User: The target is a lipocalin family protein from Phycisphaerales bacterium.

Target sequence: MSVRSRIQNRCSEFGALKKQIRMASRVSLVACIAAVSGCGAFYPPLSTVEKVDIDRYTGRWFEIARYPNSFETGCVGVTADYALRDDGRVSVTNTCVEGDLDGEVRTIEGVARVTDSATNAKLAVSFFFPFEGDYWILELGDDYEYAVVGEPSRTFLWILSRESTLDESILEGIKSRLPDLQYDPERLEMVPQNTDQ

Starting nanobody, numbered sequentially: QVQLVESGGGLVRPGGSLRLSCAASGSNFRRYLFGWYRQAPGKQRELVARIIDDGFIYYADSVKGRFTISRDNAKNAVYLQMNSLKPEDTAVYYCNAEDFWRGDEDYWGQGTQVTVSS

The predicted pose of the binder on its target:
Amino acid sequence: MSVRSRIQNRCSEFGALKKQIRMASRVSLVACIAAVSGCGAFYPPLSTVEKVDIDRYTGRWFEIARYPNSFETGCVGVTADYALRDDGRVSVTNTCVEGDLDGEVRTIEGVARVTDSATNAKLAVSFFFPFEGDYWILELGDDYEYAVVGEPSRTFLWILSRESTLDESILEGIKSRLPDLQYDPERLEMVPQNTDQ
Amino acid sequence: QVQLVESGGGLVRPGGSLRLSCAASGSNFRRYLFGWYRQAPGKQRELVARIIDDGFIYYADSVKGRFTISRDNAKNAVYLQMNSLKPEDTAVYYCNAEDFWRGDEDYWGQGTQVTVSS
């Protein structure tokens, strides 16, 4: 019996795996960690970019597209603002405009920490004690002009841009590569943005 | 805006069980994080359990293994199943909701009394 076969049998037989899968499938950005790390053999490994300069990654990102999730229902004009802290963690401010681009502005603040210092491409983000969510940088433009962010359970996905728009050829390229990461590009929904930003 | 109404409190002997319910009225139930807090006479309110969507759950050490929080998004309800109750669990229990996108806006129920006594 191969090592893979033994791992698969153990994961399919234990109630803890069922809890972890159910948790990951129902939870926001914050909650994806537990279900996937414990059962890597159940999902193929998710590759990230090889190296990220965290200082260069900071600043504002516009959310161009996302997998639908319950926390962003009705959100448009979504941005994320990252800043490097003196303690080496990253402050996170996510902004949502409710309903339409003239709607009420809402924000949530959190903190991220790098969990893989060899790449800096894996972070854990916390908004509410004691919960953390995986933030894995799957693609990053050579000039840091766009990023594709996901997590091991493939429950969450974001396409981020430094500008409020993203070149259509870049977006189509991203979508064409998503199936190789076991993401379904047909699930993506586009996020309206104010183009004068 | 959300309104919260707790129910299911009462008097129970040590080792007994109670199930608290929190009915939430209003829109956007899925957007809220829910928690159960308790306050014993003369003490500060303390966090008992917290849930973000039905996958991620926290328990205070004093109740871990005995209490179970759950939410039912279809019924707009949050529950606290309390087993193996001890006299130290005697308190008013409050349901709390926090808006995910507003860091300091939260809502509280009126509370329900739980008394564990011989």
């Amino acid at each position: 019996m191969s090592v893979r076969s033994r791992i698969q049998n153990r994961c399919s037989e234990f109630g803890a795996l069922k809890k972890q899968i159910r948790m990951a499938s129902r939870v926001s950005l914050v909650a994806c960690i537990a279900a996937v790390s414990g059962c890597g053999a159940f999902y193929p490994p998710l590759s990230t970019v090889e190296k990220v300069d965290i200082d260069r990654y900071t600043g504002r990102w516009f959310e161009i597209a996302r997998y639908p999730n319950s926390f962003e229902t009705g959100c448009v004009g979504v941005t994320a603002d990252y800043a490097l802290r003196d303690d080496g963690r990253v402050s996170v401010t996510n902004t949502c405009v409710e309903g339409d681009l003239d709607g009420e502005v809402r924000t949530i603040e959190g903190v991220a920490r790098v969990t893989d210092s060899a790449t800096n491409a894996k972070l854990a983000v916390s908004f509410f004690f004691p919960f953390e969510g995986d933030y894995w940088i799957l693609e990053l433009g050579d000039d840091y002009e766009y990023a594709v962010v996901g997590e091991p359970s493939r429950t969450f996905l974001w396409i981020l841009s430094r500008e409020s728009t993203l070149d259509e050829s870049i977006l189509e390229g991203i979508k064409s590569r998503l199936p190789d990461l076991q993401y379904d590009p047909e699930r993506l929904e586009m996020v309206p943005q104010n183009t004068d930003q | 805006q959300v309104q919260l109404v707790e129910s299911g409190g009462g008097l129970v002997r040590p080792g007994g069980s109670l199930r608290l319910s929190c009915a939430a009225s209003g829109s956007n139930f899925r957007r809220y994080l829910f928690g159960w807090y308790r306050q014993a006479p003369g003490k500060q309110r303390e966090l008992v359990a917290r849930i973000i969507d039905d996958g991620f759950i926290y328990y205070a050490d004093s109740v871990k293994g005995r209490f179970t929080i759950s939410r039912d998004n279809a019924k707009n309800a949050v529950y606290l199943q309390m087993n193996s109750l001890k006299p130290e669990d005697t308190a008013v229990y409050y349901c709390n909701a926090e808006d995910f996108w507003r860091g300091d806006e939260d809502y509280w129920g009126q509370g329900t009394q739980v008394t564990v006594s011989s």

Model: All structures and changes in binding discussed here are computational predictions, not experimental observations.

User: In the binder's CDR3, R102 sits near the like charge of target R106. What does R102S do?

Model: The variant ranks about level with the starting design, which remains the template, meaning the best design so far. S102 hydrogen bonds to target R106 and the pose shifts, but removing the apparent repulsion brings no net benefit.

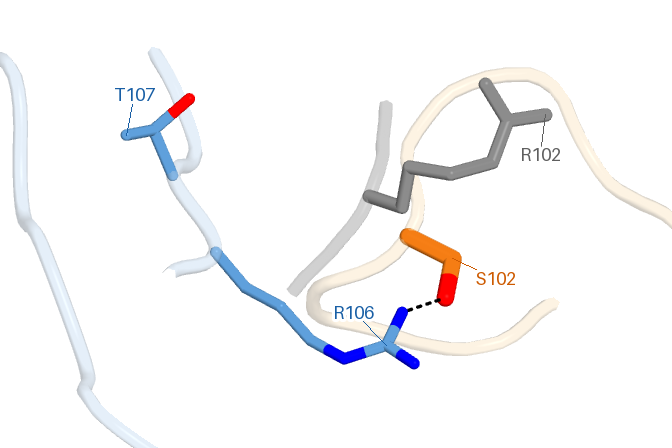
R102S beside target R106 and T107, with the old side chain gray, the new one orange and target residues blue. These views use one predicted model apiece and draw its polar contacts as dashes; a bond that most other predictions lack is treated as absent in the text.

User: What about R102L, putting a hydrophobic side chain beside that same target arginine?

Model: It is predicted to be harmless but no help, so the template stays. L102 packs against target R106, again with a shifted pose. In this setting, the position seems tolerant of quite different chemistries.

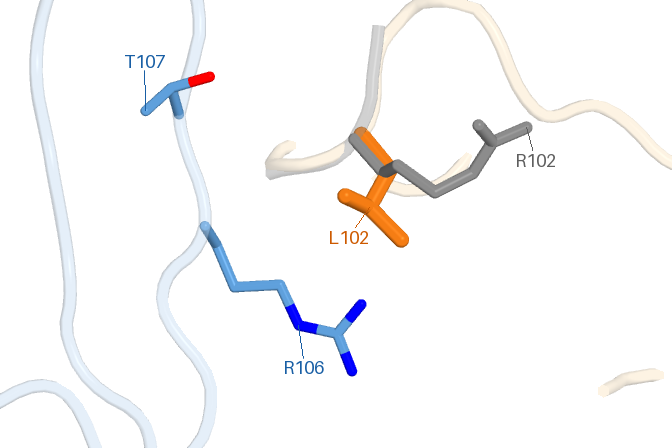
R102L with target R106 and T107.

User: Binder F100 touches target F71, I108 and F128. W101 hydrogen bonds to the target's F71 backbone and lies against C75, N94 to C96, and R106 to I108. What if F100V and W101A come together?

Model: Predicted affinity hardly moves, and neither edit is kept. V100 retains target F71 and F128, while A101 only grazes its surroundings. The binder resettles, bringing its L33 against target F131 and its E98 against target F128. Those gains may offset the losses, suggesting the tryptophan's broad contact is replaceable.

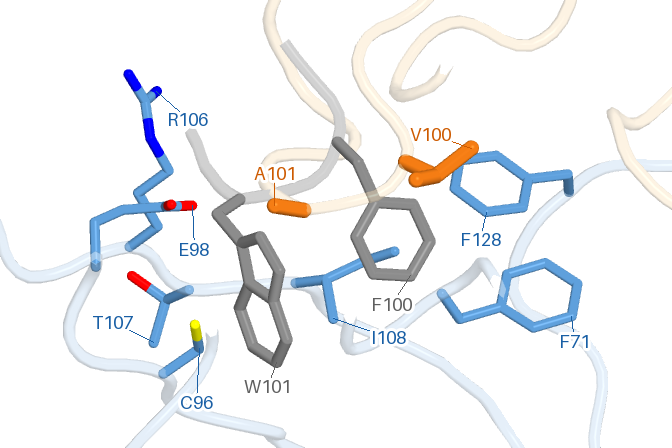
F100V and W101A with target F71, C96, E98, R106, T107, I108 and F128.

User: Binder I57, in CDR2, only brushes target F131. How does I57F fare alongside W101V, which replaces that widely packed tryptophan?

Model: The pair ranks far lower and is dropped. No reliable binding pose emerges, so there are no new contacts to interpret, and the damage cannot be assigned to either edit alone.

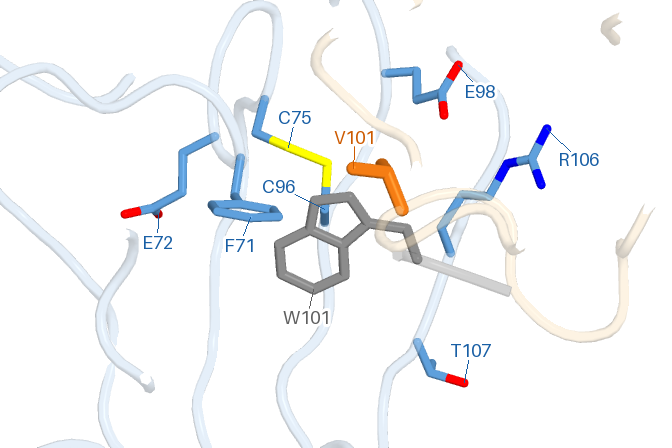
W101V, laid onto the template's pose, with target F71, E72, C75, C96, E98, R106 and T107.

User: Binder R50, in CDR2, hydrogen bonds to the backbone of target F129 and rests on F131. What happens with R50Y?

Model: The variant is predicted to bind worse and is set aside. Y50 still meets target F131 but loses the backbone bond. The pose shifts, and binder R31 moves away from target R106 and bonds to the T73 backbone. That evidently does not compensate, so R50's hydrogen bond may be a useful anchor.

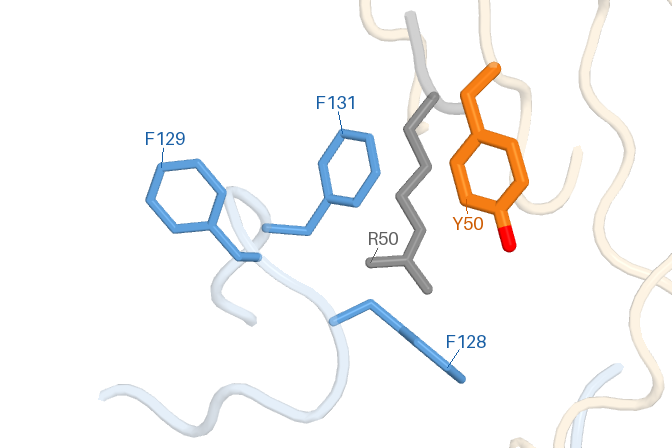
R50Y with target F128, F129 and F131.

User: Binder W101 has that bond to the target's F71 backbone and packing that stretches from C75 to I108. What does W101Q do alone?

Model: Predicted affinity rises sharply, and this becomes the template. Q101 hydrogen bonds to the backbones of target F71 and T73, packs against C75 and R106, and pairs its own backbone with that of T107. In the shifted pose, binder G103 also bonds backbone to backbone with target T107, binder L33 gains target F131, and binder F100 leaves target I108. A slim, flexible amide probably satisfies the backbone groups here while letting CDR3 settle along the target strand.

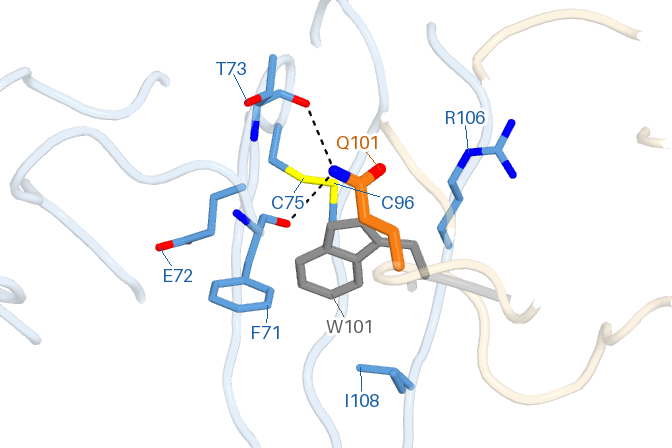
W101Q with target F71, E72, T73, C75, C96, R106 and I108.

User: Binder R102 now forms a salt bridge with target E104, while still near R106. How does R102H do?

Model: It underperforms in silico, so arginine stays. H102 packs against target R106 without the salt bridge, and binder Q101 loses its backbone bond to target T107. The position was tolerant earlier, but the arginine seems to matter now that it reaches E104.

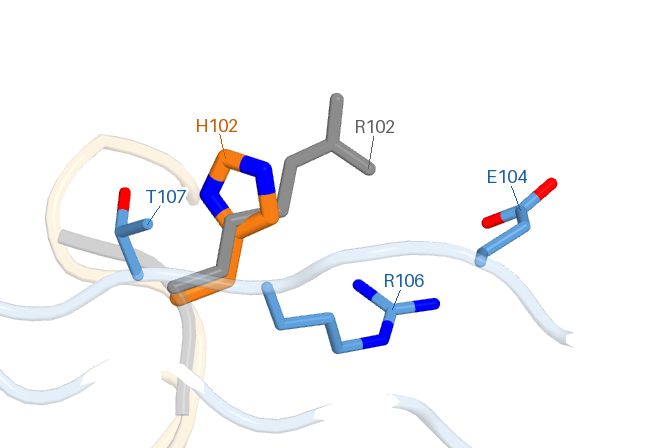
R102H with target E104, R106 and T107.

User: In CDR1, binder L33 lies against target F128 and F131. What about L33F?

Model: The variant is predicted to bind far worse and is discarded. It has no dependable pose, so contacts cannot explain the result. One possibility is that a rigid ring is too large for the space beside these phenylalanines.

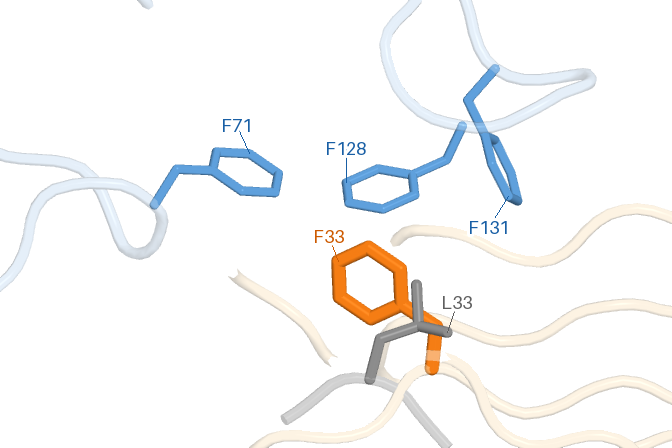
L33F with target F71, F128 and F131.

User: Binder F100 now contacts target F71 and F128. What does F100L change?

Model: This edit is predicted to be helpful and joins the template. L100 keeps the same partners, and binder F56 gains contact with target F71 and F156. The smaller side chain may let the binder seat better against the aromatic patch, which also fits valine being tolerated in the earlier paired variant.

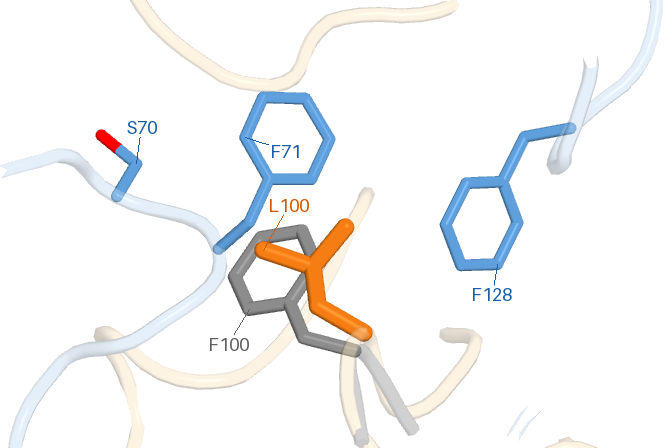
F100L with target S70, F71 and F128.

User: Binder I52, in CDR2, touches target F71 and F131. How does I52P fare?

Model: It ranks far lower, and I52 is retained. The prediction settles on no trustworthy pose. Proline lacks a backbone NH and restricts the chain, so it could distort CDR2 as well as remove the isoleucine's packing, though that is only an inference.

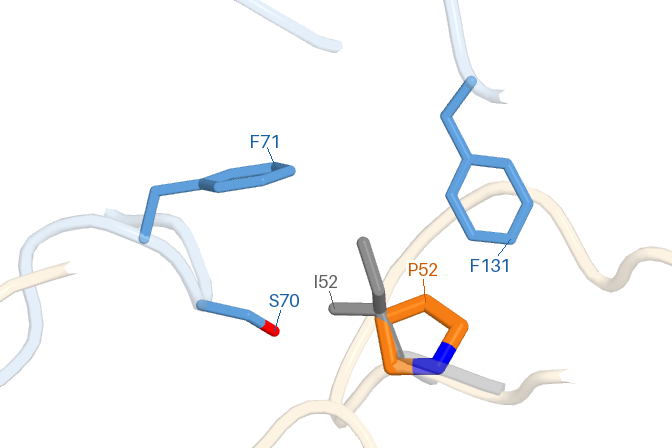
I52P, laid onto the template's pose, with target S70, F71 and F131.

User: Binder R31, in CDR1, forms a salt bridge with target E98 but sits near R106. Binder G55, in CDR2, makes only glancing contact with target R6. What do R31L and G55Y do together?

Model: The pair outperforms the template in silico, and both edits are carried forward. L31 packs against target T73, giving up both the salt bridge and the like-charge pairing. Y55 lies against target T155 and F156, and binder D53 gains contact with target S70. Broader packing is a plausible reason, but neither edit can be credited separately.

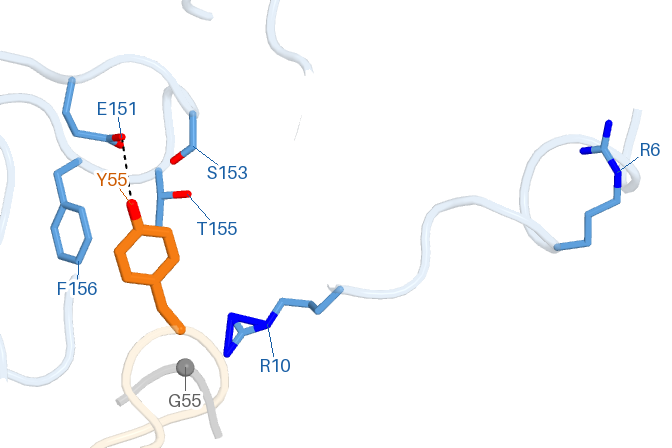
G55Y with target R6, R10, E151, S153, T155 and F156.

User: Binder I52 still sits against target F71 and F131. What about its isomer, with I52L?

Model: Predicted affinity falls steeply, so the template is unchanged. L52 keeps target F71 but loses F131, and the pose shifts. Binder L31 leaves target T73, R50 stops packing on target F131, and Q101 loses its bond to the target's F71 backbone. With proline also unfavorable, this site seems to need isoleucine's particular branching, beyond simple hydrophobicity.

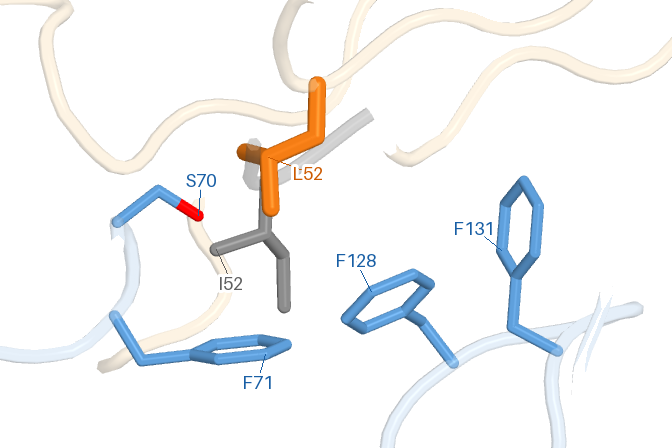
I52L with target S70, F71, F128 and F131.

User: Binder Q101 currently hydrogen bonds to target R106 and the backbones of F71, T73 and T107, and packs against C75 and R106. What does the reversal Q101W do?

Model: It ranks lower, and glutamine stays. W101 recovers its broad packing and keeps the bond to target F71, but loses those to T73, R106 and T107. Binder D99 gains a salt bridge with target R106, while binder L31 loses target T73. The comparison again suggests that well-placed hydrogen bonds are worth more here than bulk.

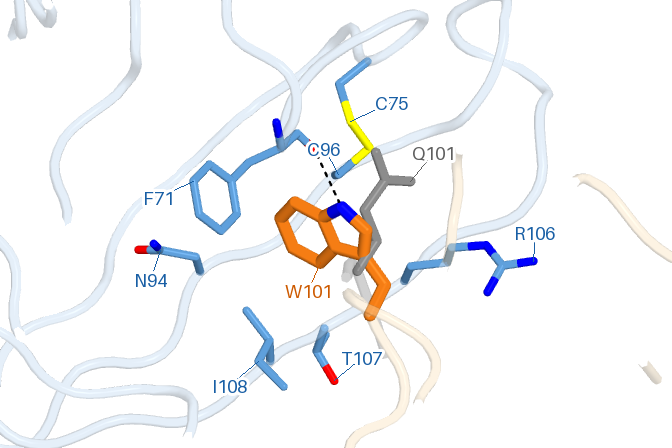
Q101W with target F71, C75, N94, C96, R106, T107 and I108.

User: Binder F56, in CDR2, nestles against target F71, F131 and F156. What does F56Y do?

Model: Predicted binding is essentially unchanged, and the template keeps F56. Y56 holds the same aromatic partners and also touches target R6. The shared ring probably does the work, with the hydroxyl merely accommodated.

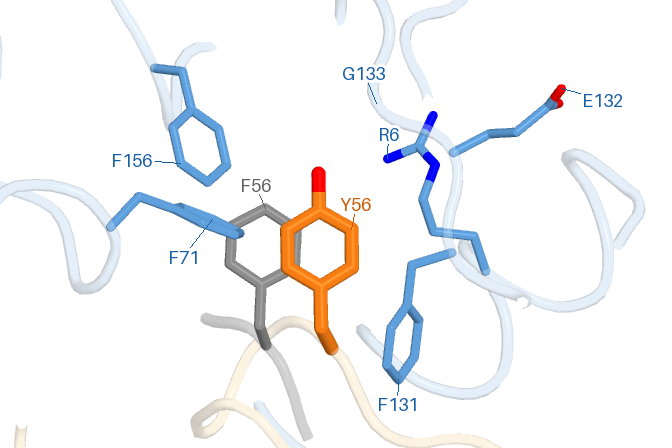
F56Y with target R6, F71, F131, E132, G133 and F156.

User: Binder L31 rests on target T73. How about L31I?

Model: The variant ranks about the same and is not adopted. I31 only skims target T73 and R106. Since loosening this contact costs nothing apparent, snug packing at 31 is probably not a major contributor.

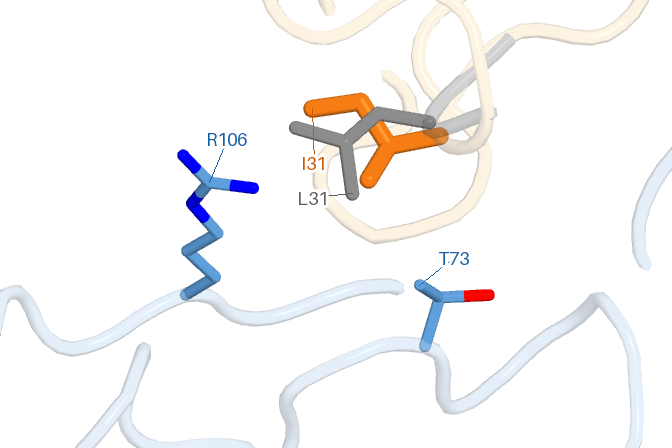
L31I with target T73 and R106.

User: Binder L100 contacts target F71 and F128. What happens with the reversal L100F?

Model: It is predicted to be very harmful, so leucine remains. F100 keeps both partners and adds target S70, and binder D99 forms a salt bridge with target R106. However, binder Q101 loses its hydrogen bond to target R106, and binder L31 comes off target T73. The larger ring may push neighboring residues out of position, outweighing the contacts it adds.

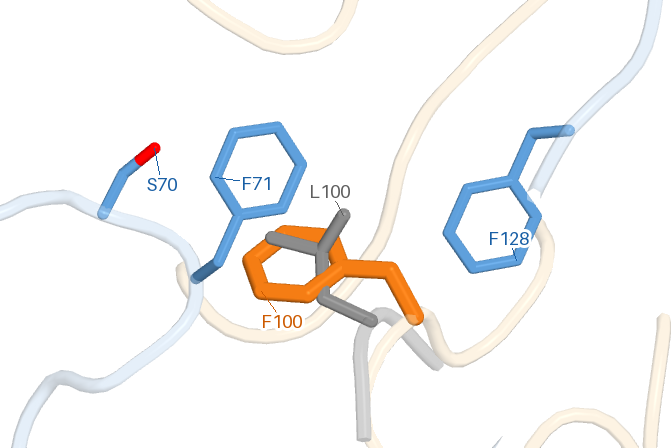
L100F with target S70, F71 and F128.

User: Binder D54, in CDR2, has no persistent contact with the target. What does the charge swap D54R do?

Model: It is predicted to be neutral and is not kept. R54 finds no stable partner either, and binder Y55 loses contact with target F156. Charge seems to matter little at a position that does not engage the target.

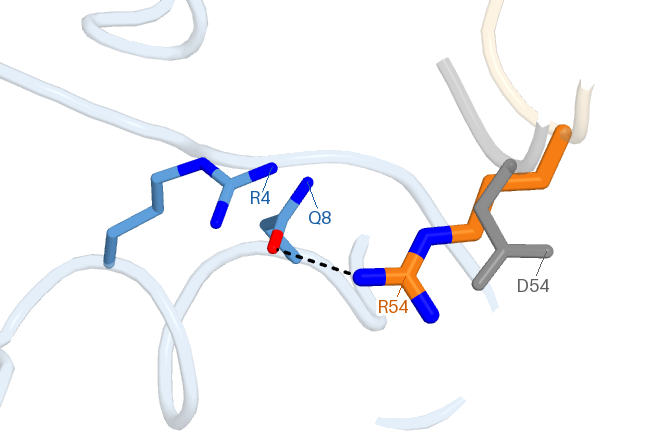
D54R with target R4 and Q8.

User: Which design comes out best overall?

Model: It is the template carrying R31L, G55Y, F100L and W101Q. It ranks far higher than the starting nanobody, and its interface is predicted with confidence.

Final sequence: QVQLVESGGGLVRPGGSLRLSCAASGSNFRLYLFGWYRQAPGKQRELVARIIDDYFIYYADSVKGRFTISRDNAKNAVYLQMNSLKPEDTAVYYCNAEDLQRGDEDYWGQGTQVTVSS

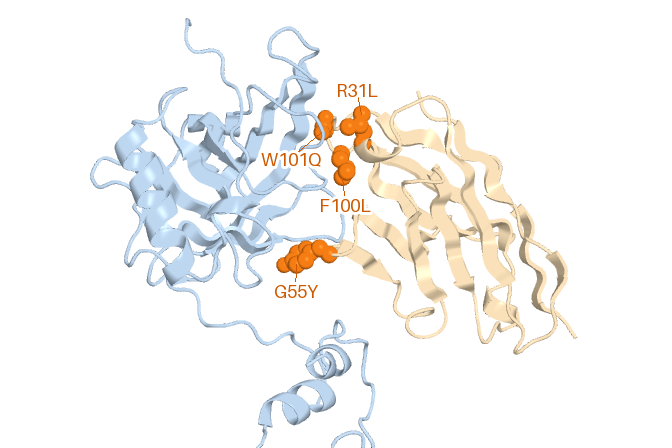
The whole final complex, with the target pale blue, the binder pale orange and the side chains that differ from the start as orange spheres.

User: What does this target want from a binder?

Model: The predictions favor closely fitted hydrophobic side chains against the target's loop phenylalanines, F71, F128, F129, F131 and F156. On the binder, that means isoleucine at 52, leucine at 33 and 100, and an aromatic ring at 56, where phenylalanine and tyrosine both serve. Binder Y58 also lies against target P130 and F131, and framework L47 against target F129, though neither was varied.

Beside that patch, they favor polar anchors. Binder Q101 bonds to target R106 and the backbones of F71, T73 and T107, binder R50 to the target's F129 backbone, and binder R102 pairs with target E104. Binder L31 and Y55 are favored as a pair, while 31 also accepts isoleucine and 54 accepts either charge.

The predictions argue against phenylalanine at binder 33 or 100, tryptophan at 101, and leucine or proline at 52. They also disfavor tyrosine at 50, histidine at 102 once the salt bridge has formed, and I57F combined with W101V. Throughout, side chains that fit and preserve neighboring hydrogen bonds tend to rank higher than those that simply touch more of the target.